An arginine on one strand of our target sits where several parts of a small binder meet, with glutamates pairing with its charge and a proline resting against it. The target is a DUF1775 domain-containing protein from Tianweitania sediminis, and the design is a three-helix minibinder of 66 residues. Every structure and binding effect here is computed rather than measured.

Target sequence: MLKLAAAAAMTAALMGQALAHVSIEPAEAPAESTYKGVLKVGHGCEGAATTSIRVQIPEGVIAVKPMPKAGWELSTKVESYSEPVRYYDQSLTEGVREIAWTGGKLPDDWYDEFVFRARLPKAEPGTVIRFPVVQDCEATTVRWIEVPAEGQDSHDLKEPAPEVTITPAAPHHH

Starting binder: SPEDEESANLTPEERQERIEKALETFKQFVKANGKNEKELLAFLSFAVPPAEKEELLKLAKKYLAQ

Folding the sequences together gives this model.
């Protein structure tokens, strides 16, 4: 009797954990495309409201512009790229490398999205681009930064970094 | 800050476990993204609570120097 009740509770907790991940959509996008990155937040931290979302922009993702959000303070960190990157007829040497939406309050029972626009890098199809996220709640923090080991499915991770899989670049117009 | 409060409430064992987990995540990030030291250290600086950051950066630099 007691063992069966304990097992049922643990099973339910594990299932709920998988549904609570901060993630990004679209989960796939073409190399070198303009990308609308939508960070999805479906839960707070153990029932506490979300008060800050920070995302790190990985090297190669350029021309980043975050979307302002009513009720949140928006800030960015601009840093030099490791190498200049061509963007249309420009050579970009720096850009947004971190975005923060702070000072808000997203109750645990509510859903919201945090959005930015960017250009995805030139990369082979199947390349995975990860956007580490730090979620602050009223008294705790969840760090969506985990990367799977070789052979490990990212769906088995407790707090995986949001990821986008690169697909083939669109054909050029001539 | 919530990150400072969280760090202050950790036992020594919980702090060590977080450092070890963060270092393992960093090693997997290196395997996936190659040897761009600036990018790898920036990831780590972003991801780690301020209280553990200096120690973890030292460990990461030691790993990269191997």
């Amino acid at each position: 009797m007691l063992k069966l009740a304990a097992a049922a509770a643990m099973t339910a907790a594990l299932m709920g954990q998988a549904l609570a991940h901060v993630s990004i959509e679209p989960a796939e996008a073409p190399a070198e495309s303009t990308y609308k990155g939508v960070l999805k937040v479906g839960h707070g931290c153990e029932g506490a409201a979300t008060t800050s979302i920070r995302v790190q922009i990985p090297e190669g993702v350029i021309a980043v512009k975050p979307m302002p959000k009513a009720g949140w303070e928006l800030s960015t960190k601009v840093e030099s790229y490791s190498e200049p990157v061509r963007y249309y007829d420009q050579s970009l040497t720096e850009g947004v490398r971190e975005i923060a939406w702070t000072g808000g309050k997203l109750p645990d029972d509510w859903y919201d999205e945090f959005v930015f626009r960017a250009r995805l890098p030139k990369a082979e199809p199947g390349t995975v681009i990860r956007f580490p996220v730090v979620q602050d709640c009223e008294a705790t923090t969840v760090r969506w930064i985990e990367v799977p080991a070789e052979g490990q499915d990212s769906h088995d991770l407790k707090e995986p970094a949001p990821e986008v899989t690169i697909t083939p670049a669109a054909p050029h117009h001539h | 800050s919530p990150e400072d409060e969280e760090s202050a409430n950790l036992t020594p064992e919980e702090r060590q476990e977080r450092i070890e987990k963060a270092l393992e995540t960093f090693k997997q990030f290196v395997k996936a993204n190659g040897k761009n030291e600036k990018e790898l250290l920036a990831f780590l600086s972003f991801a780690v609570p301020p209280a553990e950051k200096e120690e973890l950066l030292k460990l990461a630099k030691k790993y990269l120097a191997q």

That arginine is the target's Arg143, met by Glu3 and Glu6 of binder helix 1. Helix 2 lies along the target loop from Ile145 to Ala149, while helix 3 sets Phe46 among target residues Arg54 to Gln56, Glu98, and Pro132 to Val134. Each mutant is built on the current lead, initially this starting binder, and compared with it.

We begin with Phe43 to Lys and Val48 to Gln; the predicted verdict is strongly detrimental. Binder Phe43 rested on the target's Pro132 and Ile145, while Val48 only grazed target Arg143. The mutant has no reliable pose, but a charge plausibly suits that nonpolar patch poorly.

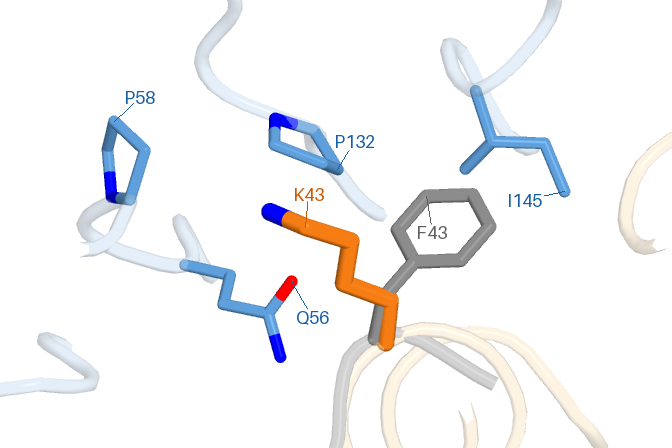
Phe43 to Lys, with the old side chain gray, the new one orange, and target residues including Pro132 and Ile145 blue. Each close-up shows one of several predicted models, with close polar atoms joined by dashes; the description keeps to bonds found in a majority of the models.

With Asn36 to Gln and Phe46 to Pro, engagement is expected to fade sharply. Binder Asn36, in a loop, hydrogen-bonded to target Ser82. No dependable pose emerges, though proline both removes the Phe46 ring and could distort helix 3.

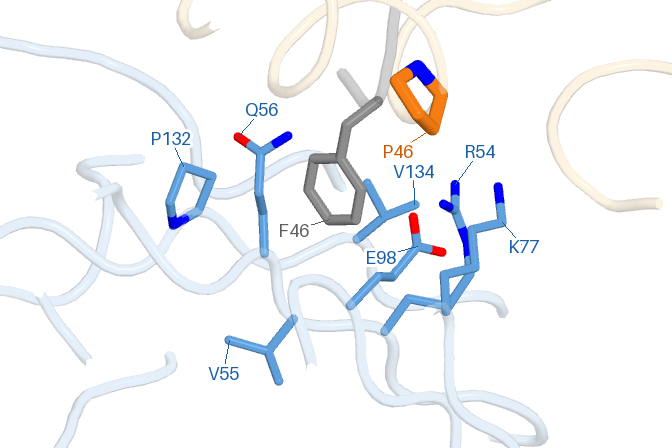
Phe46 to Pro, laid onto the earlier pose, near target Arg54, Gln56 and Val134.

The Glu39 to Asp, Ala47 to Gln mutant is predicted to bind less strongly. In helix 3, the shorter Asp39 keeps the salt bridge to target Arg97 but loses the hydrogen bond to the target's Glu59 backbone. The backbone bond to target Arg143 passes from binder position 47 to 46, and Phe43 slips off target Ile145.

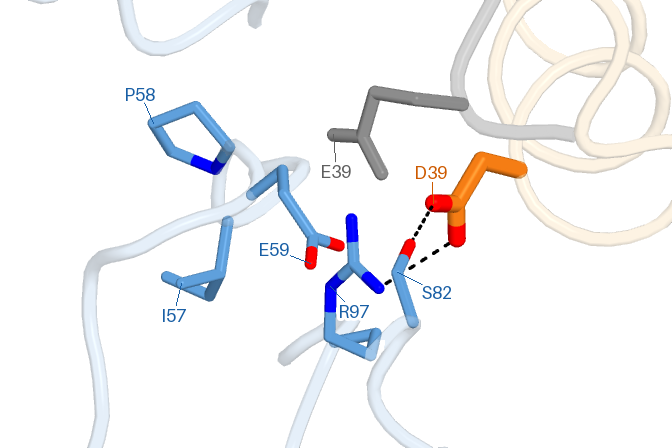
Glu39 to Asp beside target Glu59 and Arg97.

Here's the takeaway for Phe43 to Tyr with Phe46 to Trp: predicted binding deteriorates badly. Both side chains stay aromatic but grow and gain a polar group. A snug site might reject that, although there is no trustworthy pose to check.

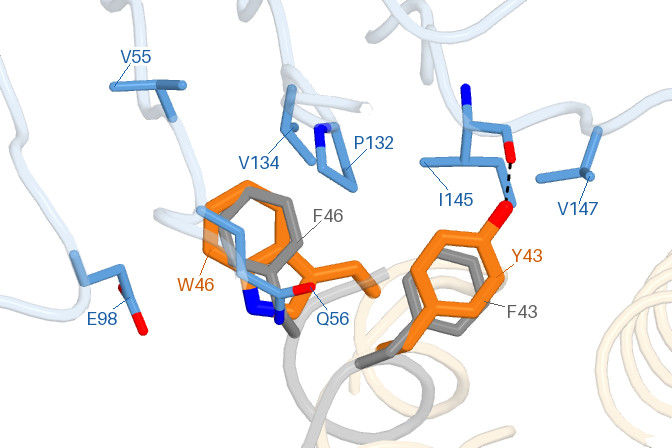
Phe43 to Tyr and Phe46 to Trp near target Gln56, Pro132 and Ile145.

Next come Glu39 to Lys and Pro49 to Lys, modelled as destabilizing for binding. The original residues met target Arg97 and Arg143, respectively. Lysines could be repelled by both arginines, but the mutant's placement is uncertain.

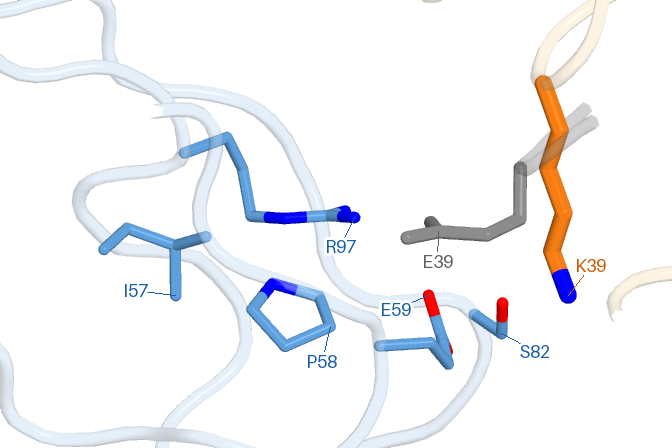
Glu39 to Lys beside target Glu59 and Arg97.

Arg18 to Asn with Ala47 to Lys is predicted to be very unfavorable. Removing binder Arg18 should ease repulsion from target Arg143, so suspicion falls on the long lysine where Ala47 sat against target Ile145. Without a settled pose, that remains a guess.

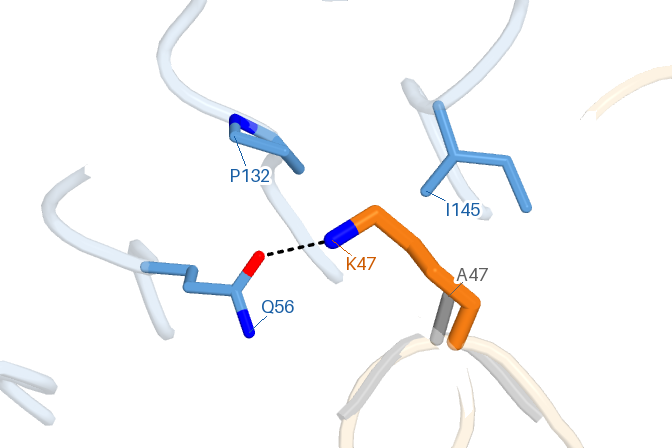
Ala47 to Lys near target Gln56, Pro132 and Ile145.

For Glu3 to Lys with Glu39 to Lys, the computed verdict is detrimental. Binder Lys39 trades a salt bridge with target Arg97 for one with target Glu59. Position 3 gets no such exchange: it loses its bridges to target Arg54 and Arg143 and puts a positive charge beside Arg54.

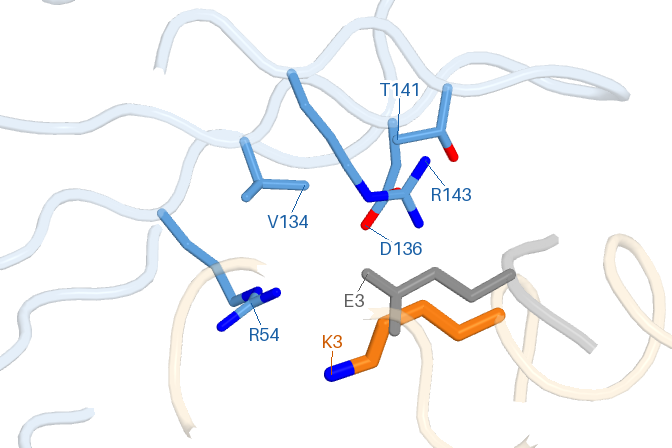
Glu3 to Lys near target Arg54, Asp136 and Arg143.

With Gln28 to Asp and Phe46 to Trp, engagement is expected to weaken. Gln28, in helix 2, lay against target Val147 and Ala149. Aspartate may fall short of them, and tryptophan may crowd its own site, but the pose is too uncertain to tell.

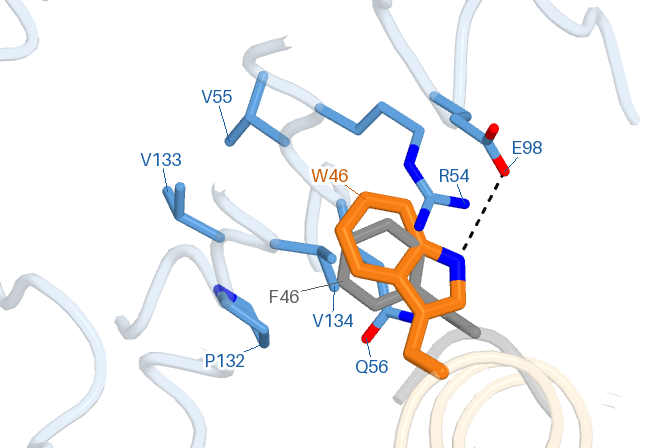
Phe46 to Trp among target Arg54, Gln56, Glu98 and Val134.

The Pro2 to His, Gln28 to Glu mutant is predicted to bind about as strongly as the current lead, which stays. Binder His2 gains a hydrogen bond to target Thr141 and packs nearby, and Glu28 keeps glutamine's contacts. Lost salt bridges, from binder Glu3 to target Arg54 and binder Glu6 to target Arg143, may offset the gain.

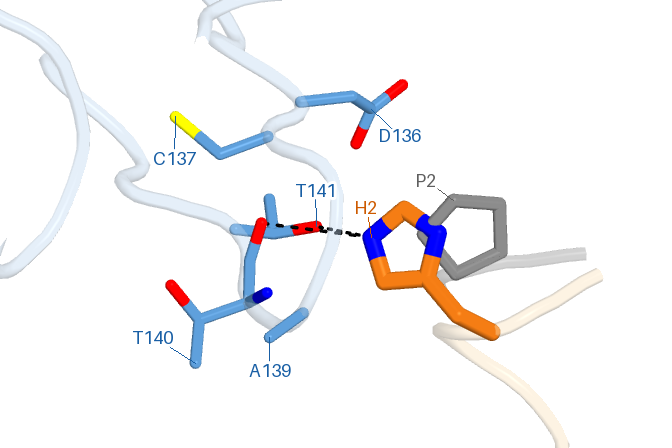
Pro2 to His near target Asp136, Ala139 and Thr141.

The takeaway for Ala42 to Thr with Pro49 to Gln is that predicted binding deteriorates. Binder position 42 keeps its backbone hydrogen bond to target Gln56, and position 49 still leans on target Arg143. The contacts don't explain this one.

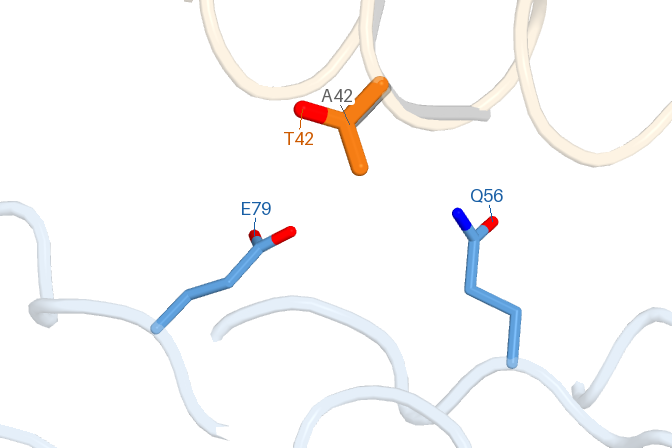
Ala42 to Thr near target Gln56 and Glu79.

Next come Gln16 to Glu and Thr25 to Asp, modelled as strongly stabilizing for binding. Both sit in helix 2. Position 16 has no lasting target contact before or after, while position 25 trades packing against target Ile145 and Glu146 for a like charge near Glu146. Binder Pro2 picks up target Cys137, but the contacts hardly account for so large a gain. Both mutations enter the current lead.

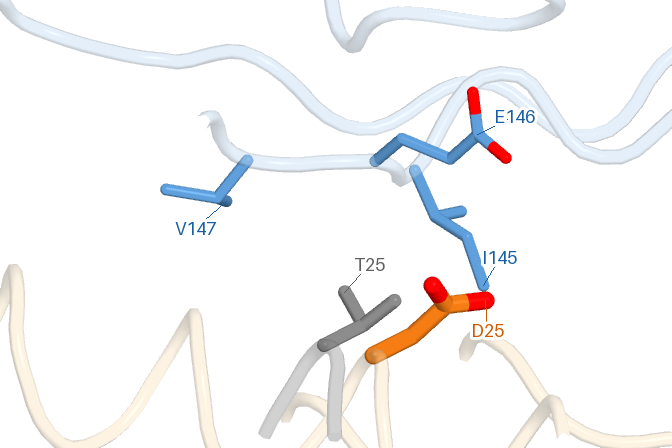
Thr25 to Asp beside target Ile145, Glu146 and Val147.

Pro2 to Ala with Ala42 to Met is predicted to be unfavorable. Binder Met42 reaches target Glu79 and Arg97, but position 2 exchanges target Cys137 and Glu138 for Ala139, and binder Phe29 comes off target Val147.

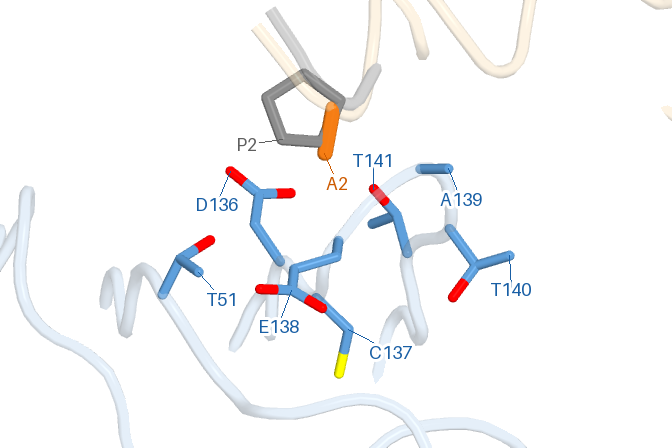
Pro2 to Ala near target Asp136, Cys137, Glu138 and Ala139.

For Pro2 to Ala with Glu39 to Gln, the computed verdict is detrimental. Binder Ala2 makes the same exchange of contacts. Neutral Gln39 stays against target Glu59 without the repulsion, but gives up the salt bridge to target Arg97.

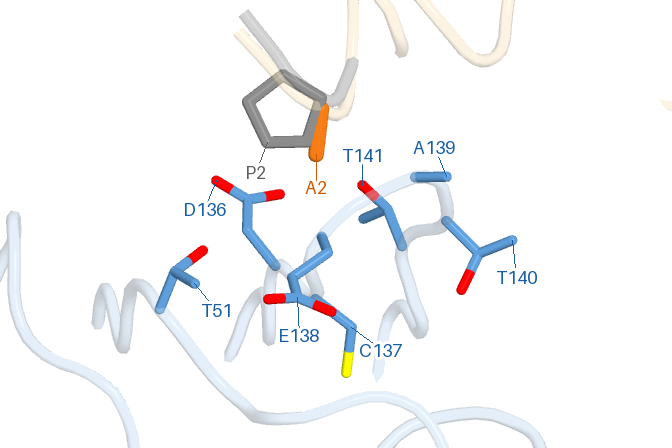
Pro2 to Ala beside the target stretch from Asp136 to Thr141.

With Glu39 to Gln and Ala42 to Met, engagement is expected to intensify. Binder Gln39 hydrogen-bonds to the target's Glu59 backbone, and Met42 lies against target Gln56 and Arg97, perhaps making up for the lost salt bridge. Binder Phe46 takes over Ala47's backbone bond to target Arg143, while Ala47 leaves target Ile145 and Phe43 leaves target Pro132. Both mutations join the current lead. Each fared worse alongside Pro2 to Ala, so either that alanine was costly or these two work best together.

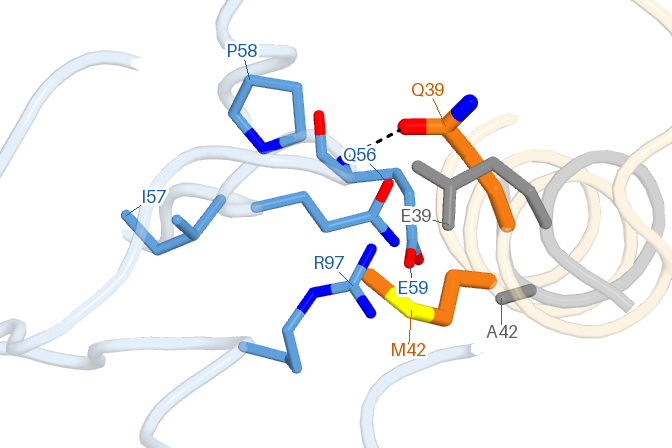
Glu39 to Gln and Ala42 to Met near target Gln56, Glu59 and Arg97.

The Lys21 to Ile, Phe29 to Gln mutant is predicted to bind far less strongly. Helix 2 loses both Lys21's salt bridge to target Glu146 and Phe29's packing against target Val147. The binder shifts and finds other contacts, suggesting that one or both residues helped hold it in place.

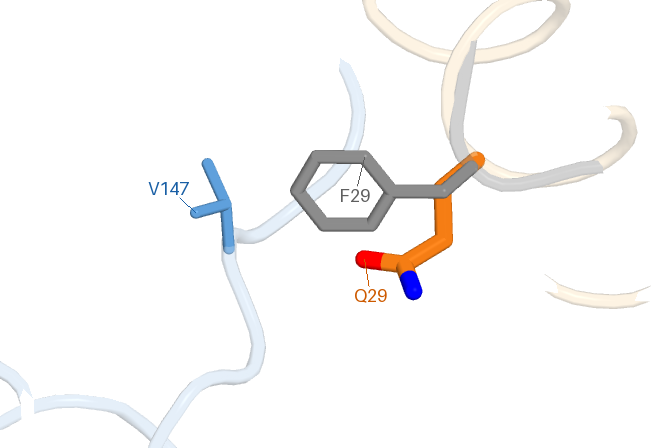
Phe29 to Gln near target Val147, with the old binder laid onto the new pose.

Here's the takeaway for Phe46 to Asn with Ala47 to Leu: expected binding deteriorates steeply. Of the phenylalanine's broad patch on the target, the small, polar Asn46 retains only Val134. Binder Leu47 settles against target Ile145, apparently too little to compensate.

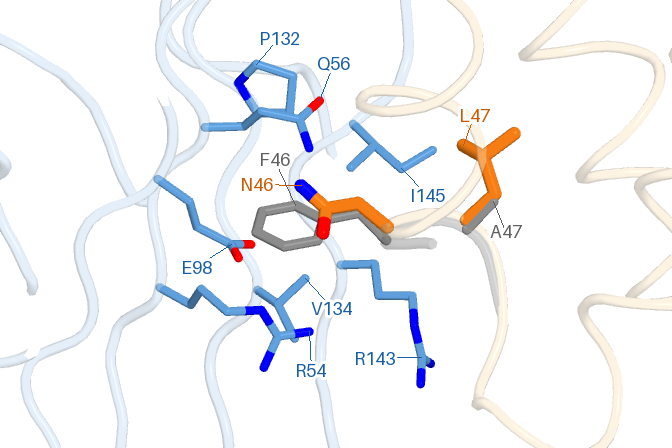
Phe46 to Asn and Ala47 to Leu near target Gln56, Val134 and Ile145.

Next come Arg18 to Leu and Asp25 to Tyr, modelled as roughly neutral for binding. They remove like-charge encounters with target Arg143 and Glu146, and Tyr25 spreads across target Ile145 to Val147. However, binder Lys21 loses its bridge to target Glu146, possibly cancelling the benefit. The current lead stays.

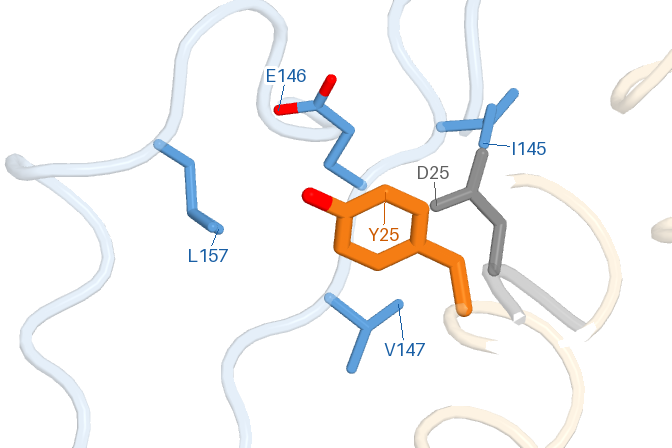
Asp25 to Tyr beside target Ile145, Glu146 and Val147.

Pro2 to Ala with Asp25 to Glu is predicted to be very unfavorable. Binder Ala2 meets target Asp136 and Ala139, which proline only brushed. The longer Glu25 leaves target Ile145 and presses against target Glu146, perhaps sharpening the repulsion. Binder Gln39 also loses its hydrogen bond to target Glu59.

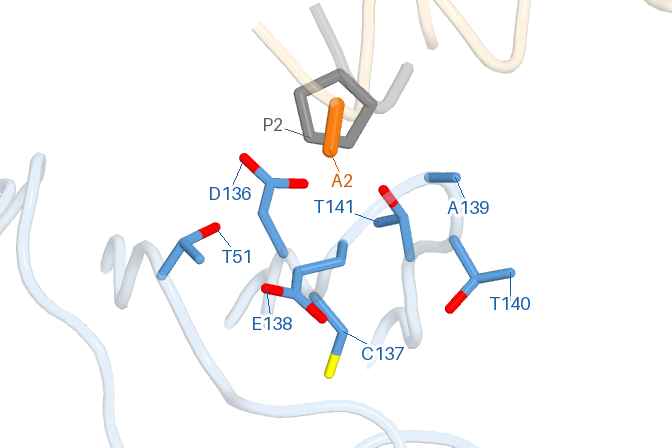
Pro2 to Ala near target Asp136, Cys137 and Ala139.

For Glu6 to Lys with Phe29 to Leu, the computed verdict is strongly detrimental. Binder Glu6 only skimmed target Thr141 and Arg143, and Lys6 finds no steady partner. Leu29 scarcely reaches target Val147, hinting that a hydrophobic side chain here also needs size. Binder Glu3's bridge to target Arg54 disappears too.

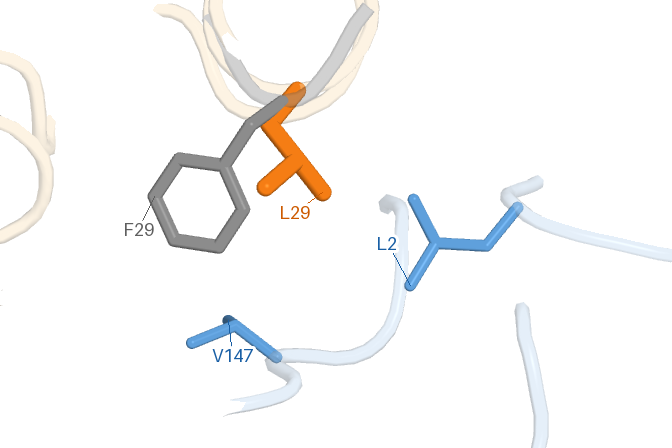
Phe29 to Leu near target Val147, with the old binder laid onto the new pose.

The best design overall carries Gln16 to Glu, Thr25 to Asp, Glu39 to Gln and Ala42 to Met. It is predicted to bind far better than the start, with a confidently modelled interface.

Final binder: SPEDEESANLTPEEREERIEKALEDFKQFVKANGKNEKQLLMFLSFAVPPAEKEELLKLAKKYLAQ

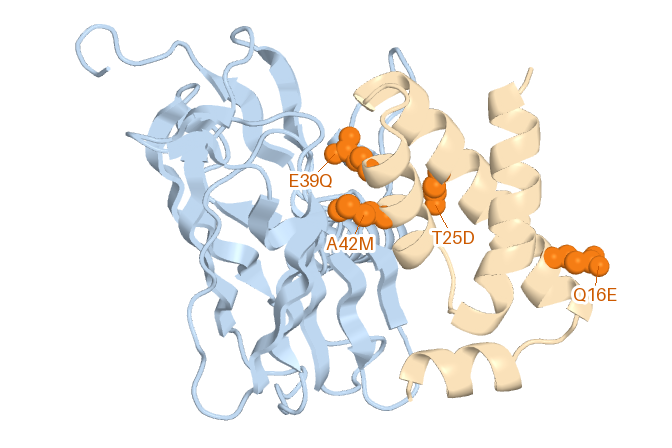
The final complex, with the target pale blue, the binder pale orange and the mutated side chains as orange spheres.

So what does this target want? Mutations came in pairs, so lessons about single positions are inferences. The predictions favor phenylalanine at binder position 46 across the target's strands, at 43 against target Ile145, and at 29 against target Val147. Around them, they favor an acidic residue at 3 for target Arg54 and Arg143, lysine at 21 for target Glu146, and neutral Gln39 together with long, flexible Met42 near target Glu59 and Arg97. Binder Glu16 with Asp25 brings the largest predicted gain, for unclear reasons.

The predictions argue against replacing those phenylalanines, even with larger aromatics at 43 and 46. They also disfavor the mutants with lysine at binder position 3, 6, 39, 47 or 49, all near target arginines, and every pairing that includes Pro2 to Ala.